The nanobody covered a largely helical surface of a bacterial MSMEG_0570 family protein, where small aliphatic side chains lay among glutamates, arginines and a lysine.

Target sequence: MPETHMEIRWPDQSTESCYSPSTVIGEYLQAGKDYPLAEFVERCDQALNEASERVRKKYGYACSAASDQNEHIKRQAAKQPAGQVNVLRIHS

Starting nanobody: QVQLQESGGGLVQAGGSLRLSCAASGFPVSTRIMGWYRQAPGKEREFVAAILTLGYTLYADSVKGRFTISRDNAKNTVYLQMNSLKPEDTAVYYCAAHQIRRRDSEEYWGQGTQVTVSS

This is the structural model for those sequences.
Amino acid sequence: MPETHMEIRWPDQSTESCYSPSTVIGEYLQAGKDYPLAEFVERCDQALNEASERVRKKYGYACSAASDQNEHIKRQAAKQPAGQVNVLRIHS
Amino acid sequence: QVQLQESGGGLVQAGGSLRLSCAASGFPVSTRIMGWYRQAPGKEREFVAAILTLGYTLYADSVKGRFTISRDNAKNTVYLQMNSLKPEDTAVYYCAAHQIRRRDSEEYWGQGTQVTVSS
């Protein structure tokens, strides 16, 4: 199962690597693009829920890593100033 | 036809409160990111608050703890409760709706409502 890693820069200029258990996150977000904070969070939520559902259907178990990542993104976004999130890289 | 109509603006003393309303038609507010933005004279429009489709909320640092965004799906309306108002909050406040699709998005804006905070 191809896992995906997404490198981002938050509005406060901090960077981190976000995990997804599938490639679907690349269907919602593009490397080299900037997204308003609220839009970024919404896209991540939709992508990680879809990724988690794909894992559940294929392997029969819940993907806690996807839900943990989604929850982390929301918690971080709540601490961020207004601004853009930069998607630096997406790689599998 | 999508429409957003803000109301509830006005003149208020510093330390006071106002509640802004954004009545939406043409789409359920629960299916879009609903947000409030503001623009003061001579400044760029800035983000104030948003409520995401699943109910998660986000706020600008300058309003955290003072402003609360909420929505009433039955009335198809989004609110901004503004407490402890400061002169710096003086601006035209706009309601916005953003529909997110995989590789695209659409946005709609209201006409704005004036909020003036006097000291």

Residues are numbered sequentially along each chain, not by an antibody scheme, and belong to the binder unless assigned to the target. At the start, CDR1 and CDR2 lay against target Leu37, Ala38, Val41, Glu42, Lys74 and Ala77, while CDR3 covered a more charged area around target Glu27, Glu39, Arg43 and Glu50. All structures and binding outcomes reported here were computed, and none was measured. Each mutant was made from and compared with the best design so far, termed the reference.

## Mutant 1

Leu52→Glu with Arg103→Lys was predicted to make the nanobody a far looser binder than the starting reference, which was kept. Leu52 in CDR2 had rested against target Val41 and Glu42, whereas Arg103 in CDR3 had only grazed the surface. The mutant could not be placed reliably on the target. A carboxylate beside target Glu42 plausibly replaced nonpolar contact with repulsion, although neither mutation was tested alone.

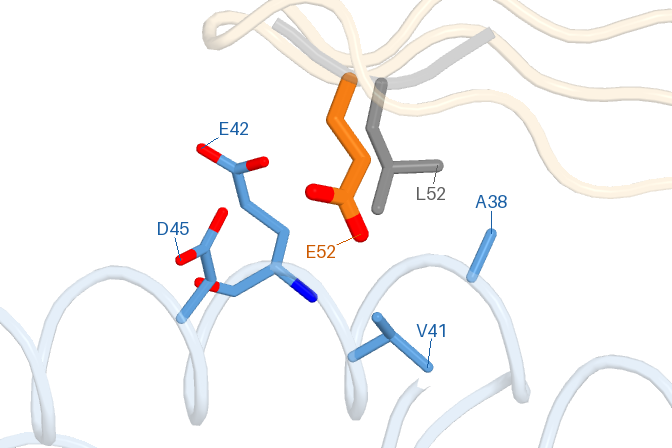
Leu52→Glu beside target Ala38, Val41, Glu42 and Asp45, with the old side chain gray, the new one orange and target residues blue. Here and below, any dashes link polar atoms that lie close in one sampled model; the text goes by what most predictions agree on, which may be fewer bonds.

## Mutant 2

Judged against the reference, the modelled hold of the Ile33→Asn, Arg103→Tyr mutant was much looser, and it was discarded. Ile33 in CDR1 had packed against target Ala38 and Glu42. No dependable complex emerged, but exchanging that hydrocarbon for a polar amide seemed a likelier cause than altering the peripheral Arg103.

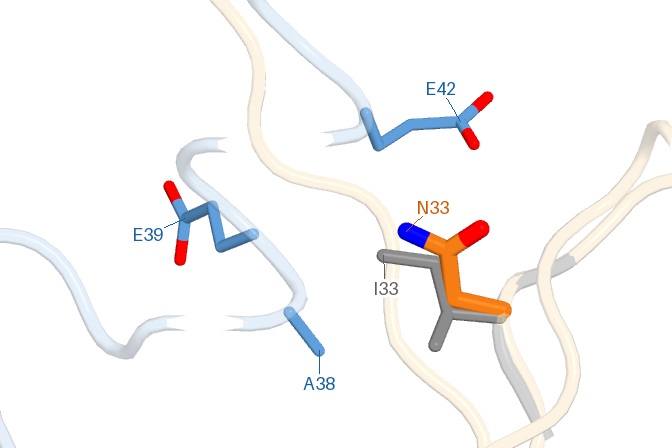
Ile33→Asn laid onto the reference pose, near target Ala38, Glu39 and Glu42.

## Mutant 3

Swapping in Tyr56→Phe left the nanobody a much stronger predicted binder, and this mutant became the reference. Tyr56 in CDR2 had lain against target Lys74 and hydrogen-bonded to its backbone. Phenylalanine gave up the bond, kept the packing and also reached target Val41. Since only a hydroxyl was removed, the site appeared to suit a wholly nonpolar ring, perhaps because the hydrogen bond had not repaid the cost of taking that hydroxyl out of water.

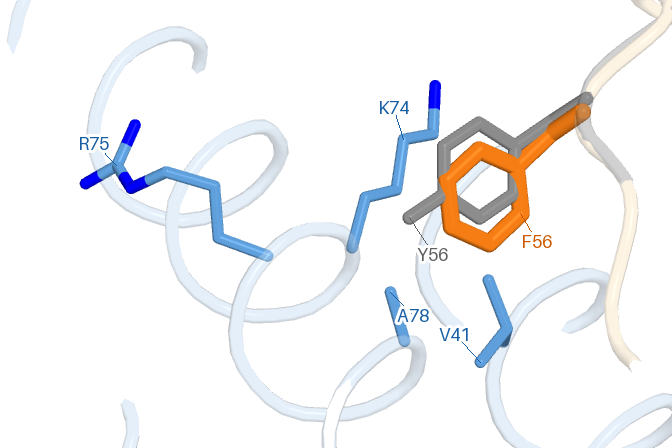
Tyr56→Phe with target Val41, Lys74, Arg75 and Ala78.

## Mutant 4

For the Leu52→Ser, Arg101→Trp mutant, predicted affinity fell sharply, and the reference stood. Ser52 lost the leucine's contact with target Val41 and only brushed target Glu42. In CDR3, Trp101 made no lasting contact, whereas the Arg101 backbone had bonded to target Arg43.

Elsewhere, Leu54 gained target Asp45 and Phe56 gained target Ala77 and Ala78, while Leu58 and framework Lys64 lost their contacts with those alanines. Serine was probably too small to replace leucine, though the tryptophan may have contributed.

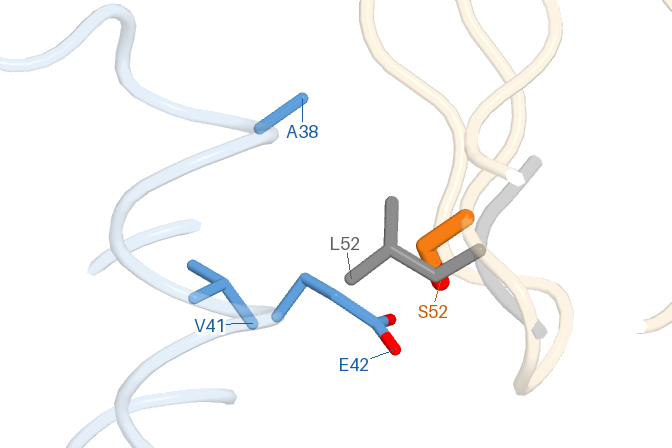
Leu52→Ser with target Ala38, Val41 and Glu42.

## Mutant 5

Leu58→Trp with Arg102→Asp was expected to make the nanobody a far looser binder, and neither was kept. Leu58 in CDR2 had fitted against target Leu37, Ala38 and Ala77. Arg102 in CDR3 had formed salt bridges with target Glu27 and Glu50 and leaned on target Tyr28, despite the nearby positive charge of target Arg54. With no credible bound arrangement, the cause remained an inference: tryptophan may have crowded its site, aspartate may have repelled the glutamates, or both.

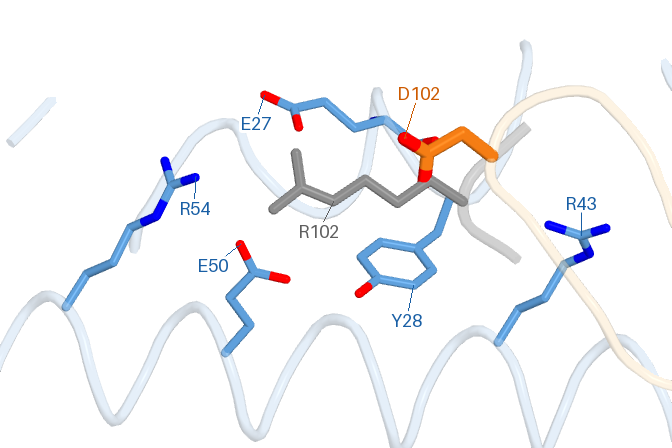
Arg102→Asp laid onto the reference pose, among target Glu27, Tyr28, Arg43, Glu50 and Arg54.

## Mutant 6

Against the reference, the computed hold of the Ser105→Thr mutant was neither clearly firmer nor looser, so serine stayed. Ser105 in CDR3 had skimmed target Glu39 and Arg43. Threonine, which adds a methyl group, packed against that glutamate and hydrogen-bonded to it. These added contacts brought no evident benefit.

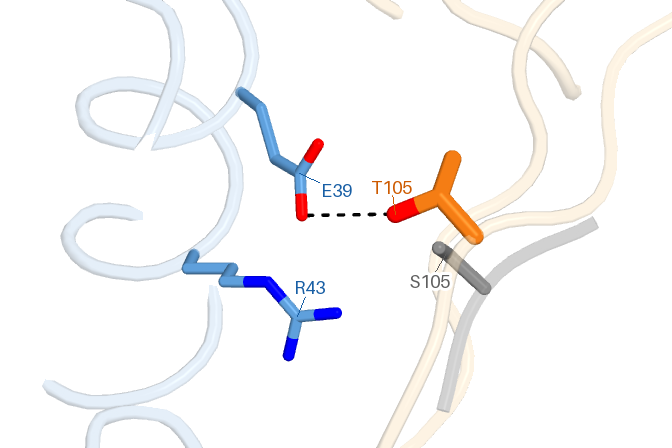
Ser105→Thr with target Glu39 and Arg43.

## Mutant 7

Introducing Phe56→Arg left a much weaker binder in the prediction, and phenylalanine was retained. The ring had sat against target Val41 and Lys74, and the mutant found no well-defined position on the target. Arginine presumably matched the valine poorly and brought positive charge close to the lysine.

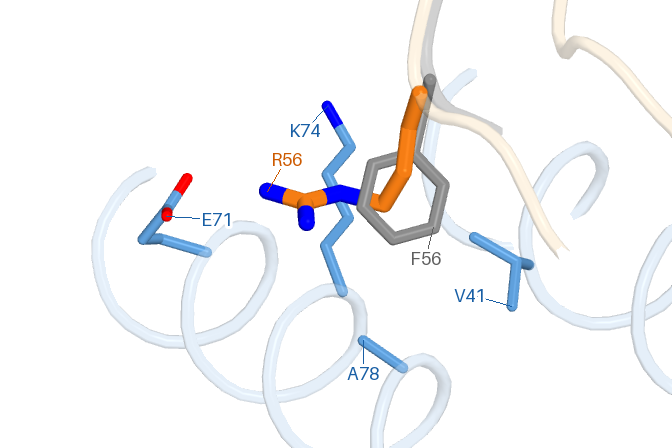
Phe56→Arg with target Val41, Glu71, Lys74 and Ala78.

## Mutant 8

With Phe56→Gln and Arg103→Ala, modelled affinity fell, and the reference was unchanged. Gln56 behaved like the earlier tyrosine, lying against target Lys74 and bonding to its backbone without engaging target Val41. Leu52 also lost its packing against target Glu42. Position 103 made only glancing contact with target Glu27 before and after, which pointed to loss of the nonpolar ring as the likelier cause.

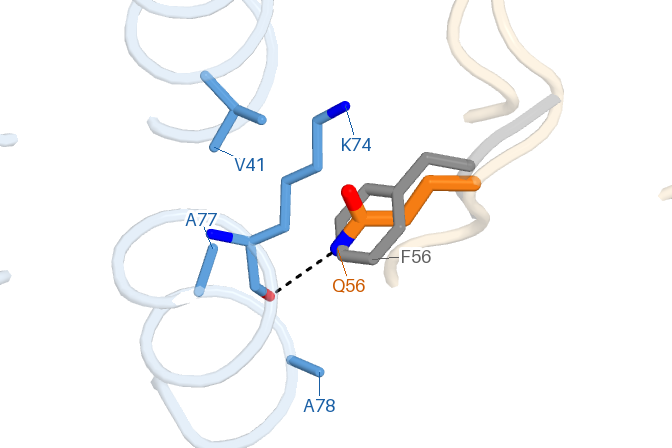
Phe56→Gln with target Val41, Lys74, Ala77 and Ala78.

## Mutant 9

Ala50→Ile with Arg101→Asp was predicted to loosen binding greatly, and the pair was dropped. Ala50 in CDR2 had just reached target Ala38, and Arg101 had bonded to target Arg43 through its backbone. The mutant complex was too uncertain to interpret. Isoleucine may have been too bulky, or aspartate unfavorable in a loop facing several target glutamates.

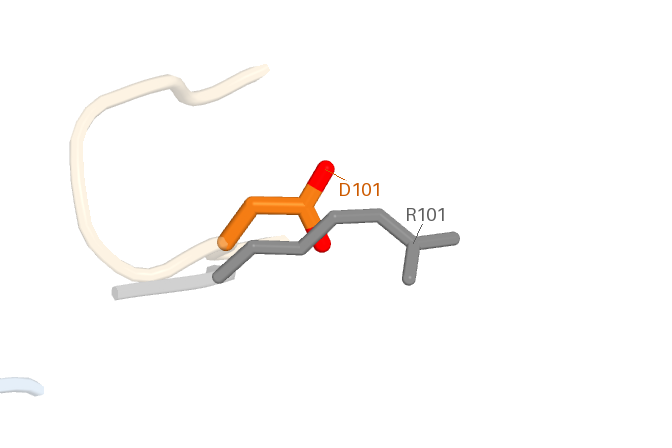
Arg101→Asp, with no target residue near enough to be drawn.

## Mutant 10

Compared with the reference, the Leu52→Thr, Thr53→Ser mutant had a looser predicted hold and was not adopted. Thr52 only brushed target Ala38, Val41 and Glu42. Its CDR2 neighbor Ser53 preserved the backbone and side-chain hydrogen bonds to target Glu42 but lost the threonine's packing.

As in mutant 4, Leu54 gained target Asp45, Phe56 gained target Ala77 and Ala78, and Lys64 lost its bond to the target backbone. The new contacts apparently did not compensate for the smaller side chains.

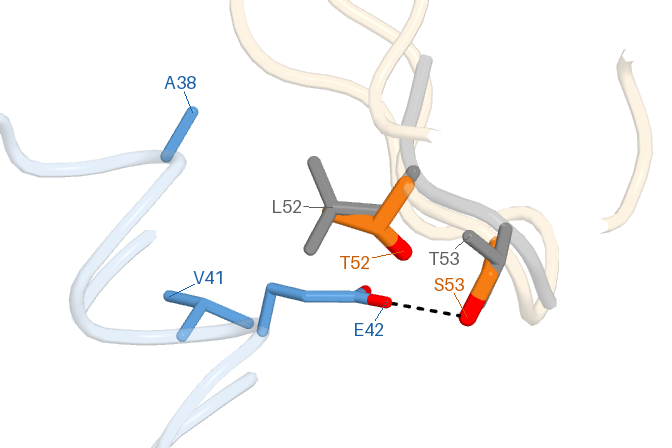
Leu52→Thr and Thr53→Ser with target Ala38, Val41 and Glu42.

## Mutant 11

Swapping in Ile33→Thr and Asp104→Asn gave a far weaker modelled binder, so the reference remained. Thr33 traded the isoleucine's packing against target Ala38 and Glu42 for a hydrogen bond to that glutamate. In CDR3, Asn104 kept the backbone bond to target Arg43, and Ile100 gained contact with target Gln46. Lost packing at position 33 would agree with mutant 2, but removing a negative charge near target Arg43 could also have mattered.

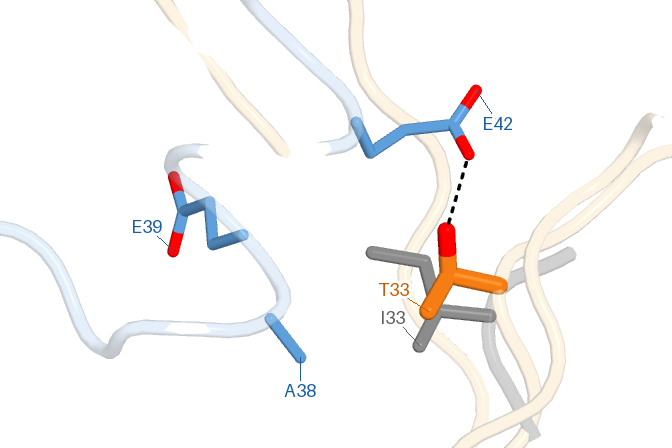
Ile33→Thr with target Ala38, Glu39 and Glu42.

## Mutant 12

For the Ile100→Gln, Arg102→Leu mutant, computed affinity dropped steeply, and both mutations were set aside. Ile100 in CDR3 had lain across target Glu39, Glu42 and Arg43, charged residues whose methylene groups offer a nonpolar surface. No reliable binding geometry was obtained. Glutamine may have suited that surface less well, and leucine could not supply the arginine's salt bridges to target Glu27 and Glu50.

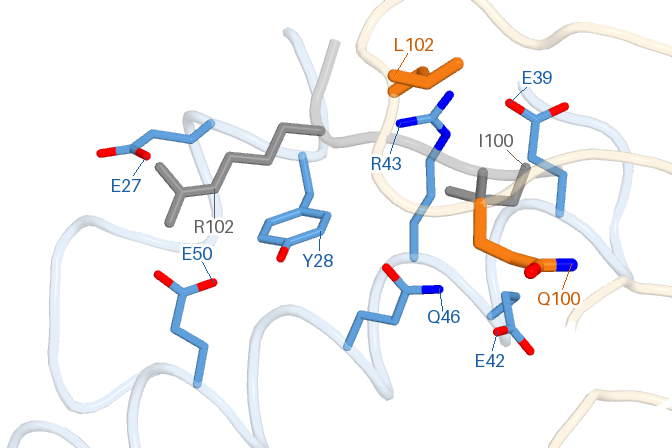
Ile100→Gln and Arg102→Leu laid onto the reference pose, near target Glu27, Tyr28, Glu39, Glu42, Arg43 and Glu50.

## Mutant 13

Ser30→Arg with His98→Lys was predicted to make the nanobody a tighter binder, and both entered the reference. Neither original residue had made a persistent contact, nor did the new Arg30 in CDR1. Lys98 in CDR3, longer than histidine and more consistently charged, formed a salt bridge with target Glu39. That bridge was the simplest explanation, although a longer-range electrostatic contribution from Arg30 was not excluded.

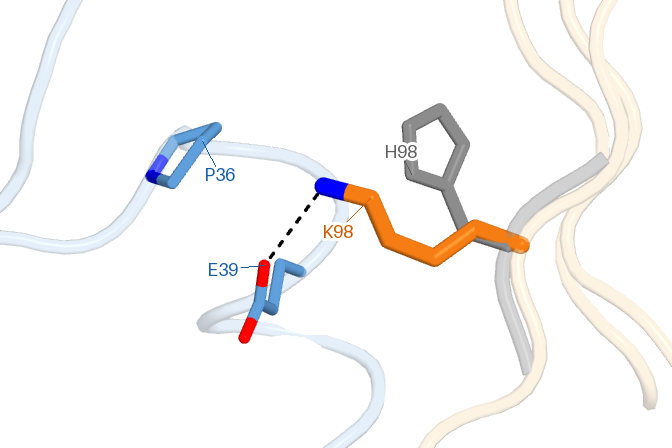
His98→Lys with target Pro36 and Glu39.

## Mutant 14

Judged against the new reference, the expected hold of the Ile100→Ser, Arg102→Leu mutant was far looser, and it was rejected. Ser100 hydrogen-bonded to target Glu39 and still met target Arg43, but no longer packed against target Glu39 or Glu42. Leu102 kept the packing against target Glu27 and Tyr28 and the backbone bond to target Arg43, without the salt bridges. Asp104 also lost its bond to target Arg43. Reduced packing and lost charge pairing were both plausible causes.

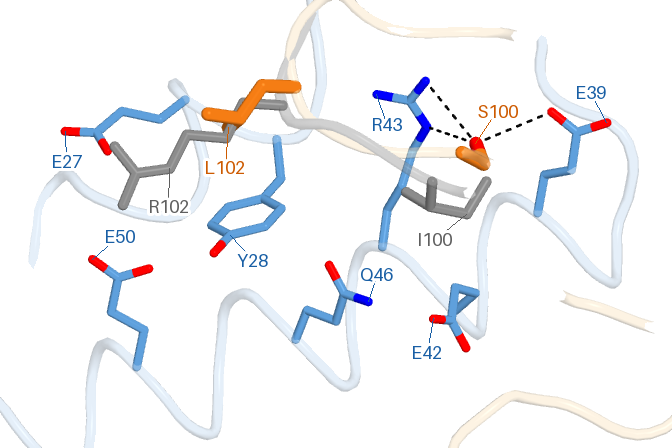
Ile100→Ser and Arg102→Leu with target Glu27, Tyr28, Glu39, Glu42, Arg43 and Glu50.

## Mutant 15

Introducing Phe56→Ile and Ile100→Lys left a much weaker predicted binder, and neither was carried forward. The mutant had no trustworthy placement. Isoleucine may not have spanned target Val41 and Lys74 as the ring had. Lysine offered a complementary charge to target Glu39 and Glu42, but it also replaced a branched hydrocarbon that had lain against the positive target Arg43.

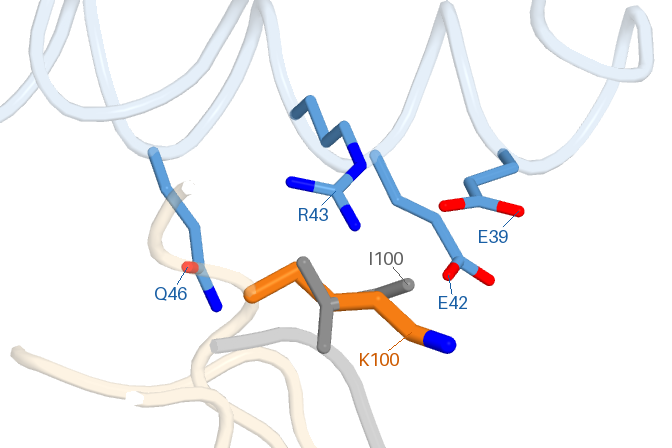
Ile100→Lys with target Glu39, Glu42, Arg43 and Gln46.

## Mutant 16

With Phe56→Met and Ile100→Leu, predicted affinity fell far below that of the reference, which was kept. Both replacements were hydrophobic, yet no convincing complex resulted. Shape therefore seemed to matter at one site or both: the flat ring against target Val41 and Lys74, or the β-branched side chain against target Glu39, Glu42 and Arg43.

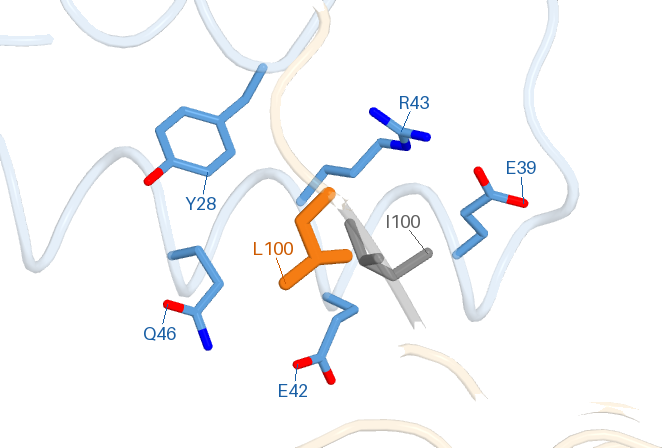
Ile100→Leu with target Tyr28, Glu39, Glu42, Arg43 and Gln46.

## Mutant 17

Leu54→Ser with Arg101→Asn was computed to make the nanobody a tighter binder, and this mutant became the reference. Position 54 in CDR2 stayed marginal, grazing target Asp45 and Asn49 as leucine and target Asp45 and Lys74 as serine. Asn101 lacked the earlier backbone bond to target Arg43, which was evidently dispensable.

Ile33 and Lys98 gained packing against target Glu39, and Ile100 exchanged target Glu42 for Gln46. Phe56 lost target Val41, and Leu58 lost target Leu37. These mixed changes did not clearly explain the gain, and neither mutation could be credited alone.

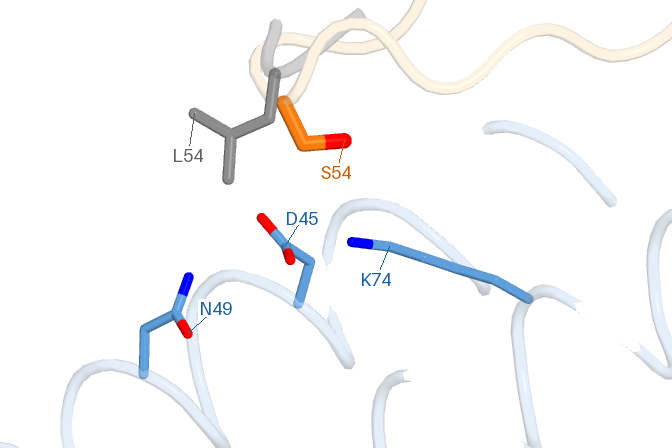
Leu54→Ser with target Asp45, Asn49 and Lys74.

## Mutant 18

Relative to the reference, the modelled hold of the Ala50→Leu, Leu52→Met mutant was much looser, and it was discarded. Leu50 pressed on target Ala38, which alanine had scarcely reached. Met52 lay against target Val41 and Glu42, whereas the reference leucine had covered target Ala38 and Val41.

CDR3 gained contacts with target Glu27, Glu42 and Arg43, but Ile33 lost target Ala38 and Glu39, and framework Phe47 lost target Ala82. Added bulk near target Ala38 may have displaced the surrounding side chains.

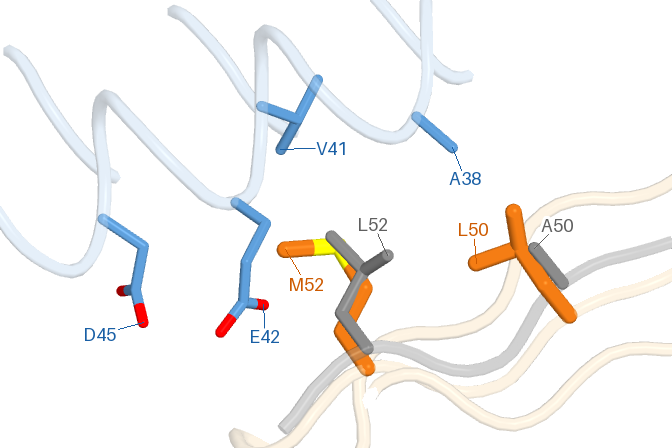
Ala50→Leu and Leu52→Met with target Ala38, Val41, Glu42 and Asp45.

## Mutant 19

Swapping in Leu52→Asn and Thr53→Val left a far weaker predicted binder, and the reference stood. Asn52 met target Glu42 instead of target Ala38 and Val41. Val53 retained the packing and backbone bond to target Glu42 but had no hydroxyl for the side-chain bond. Phe56 gained target Val41, Ala77 and Ala78, while Ile33 lost target Ala38 and Phe47 lost target Ala82. Either the lost aliphatic contacts or the missing hydroxyl could have been responsible.

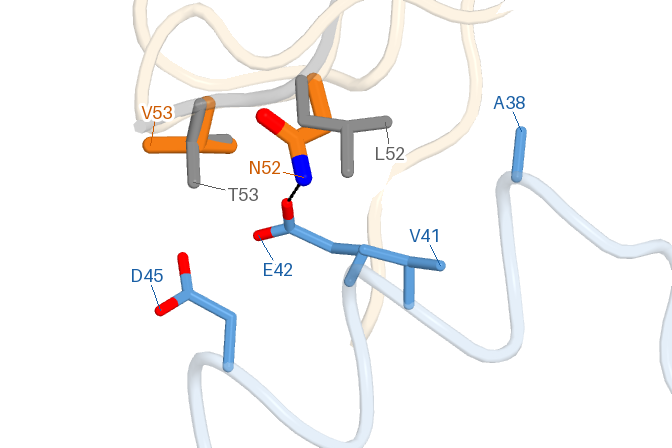
Leu52→Asn and Thr53→Val with target Ala38, Val41, Glu42 and Asp45.

## Final design and target preferences

The best design was mutant 17, which carried Ser30→Arg, Leu54→Ser, Tyr56→Phe, His98→Lys and Arg101→Asn. It was predicted to bind far more strongly than the start, and its interface was modelled with confidence.

Final nanobody: QVQLQESGGGLVQAGGSLRLSCAASGFPVRTRIMGWYRQAPGKEREFVAAILTSGFTLYADSVKGRFTISRDNAKNTVYLQMNSLKPEDTAVYYCAAKQINRRDSEEYWGQGTQVTVSS

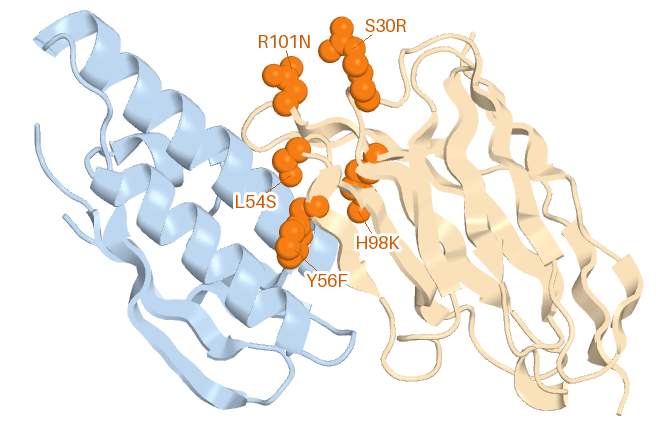
The whole final complex, with the target pale blue, the binder pale orange and side chains that differ from the start as orange spheres.

The predictions favored closely fitting nonpolar side chains over the patch around target Ala38, Val41, Lys74 and Ala77, supplied by Ile33, Leu52, Phe56 and Leu58. Thr53 offered both packing and hydrogen bonds to target Glu42, and framework Phe47 and Lys64, which were never varied, reached target Ala82 and Ala78. The preference for phenylalanine at position 56 was the best supported, because single mutations isolated it. The other preferences were inferred from paired mutations.

In CDR3, the predictions favored isoleucine at position 100 and positive charges placed to meet specific glutamates: Lys98 for target Glu39, and Arg102 for target Glu27 and Glu50. The backbone of residues 102 to 104 hydrogen-bonded to target Arg43, and Arg103 also engaged target Gly26, Glu27 and Gln30 in the final model. The peripheral positions 54 and 101 accepted small, neutral polar residues.

The predictions disfavored mutants with polar or charged residues at positions 33, 52, 56 or 100, extra bulk at 50 or 58, or no arginine at 102. Even conservative hydrophobic exchanges fared poorly in the pairs tried, and mutants that traded nonpolar packing for a new hydrogen bond were consistently predicted to bind more weakly.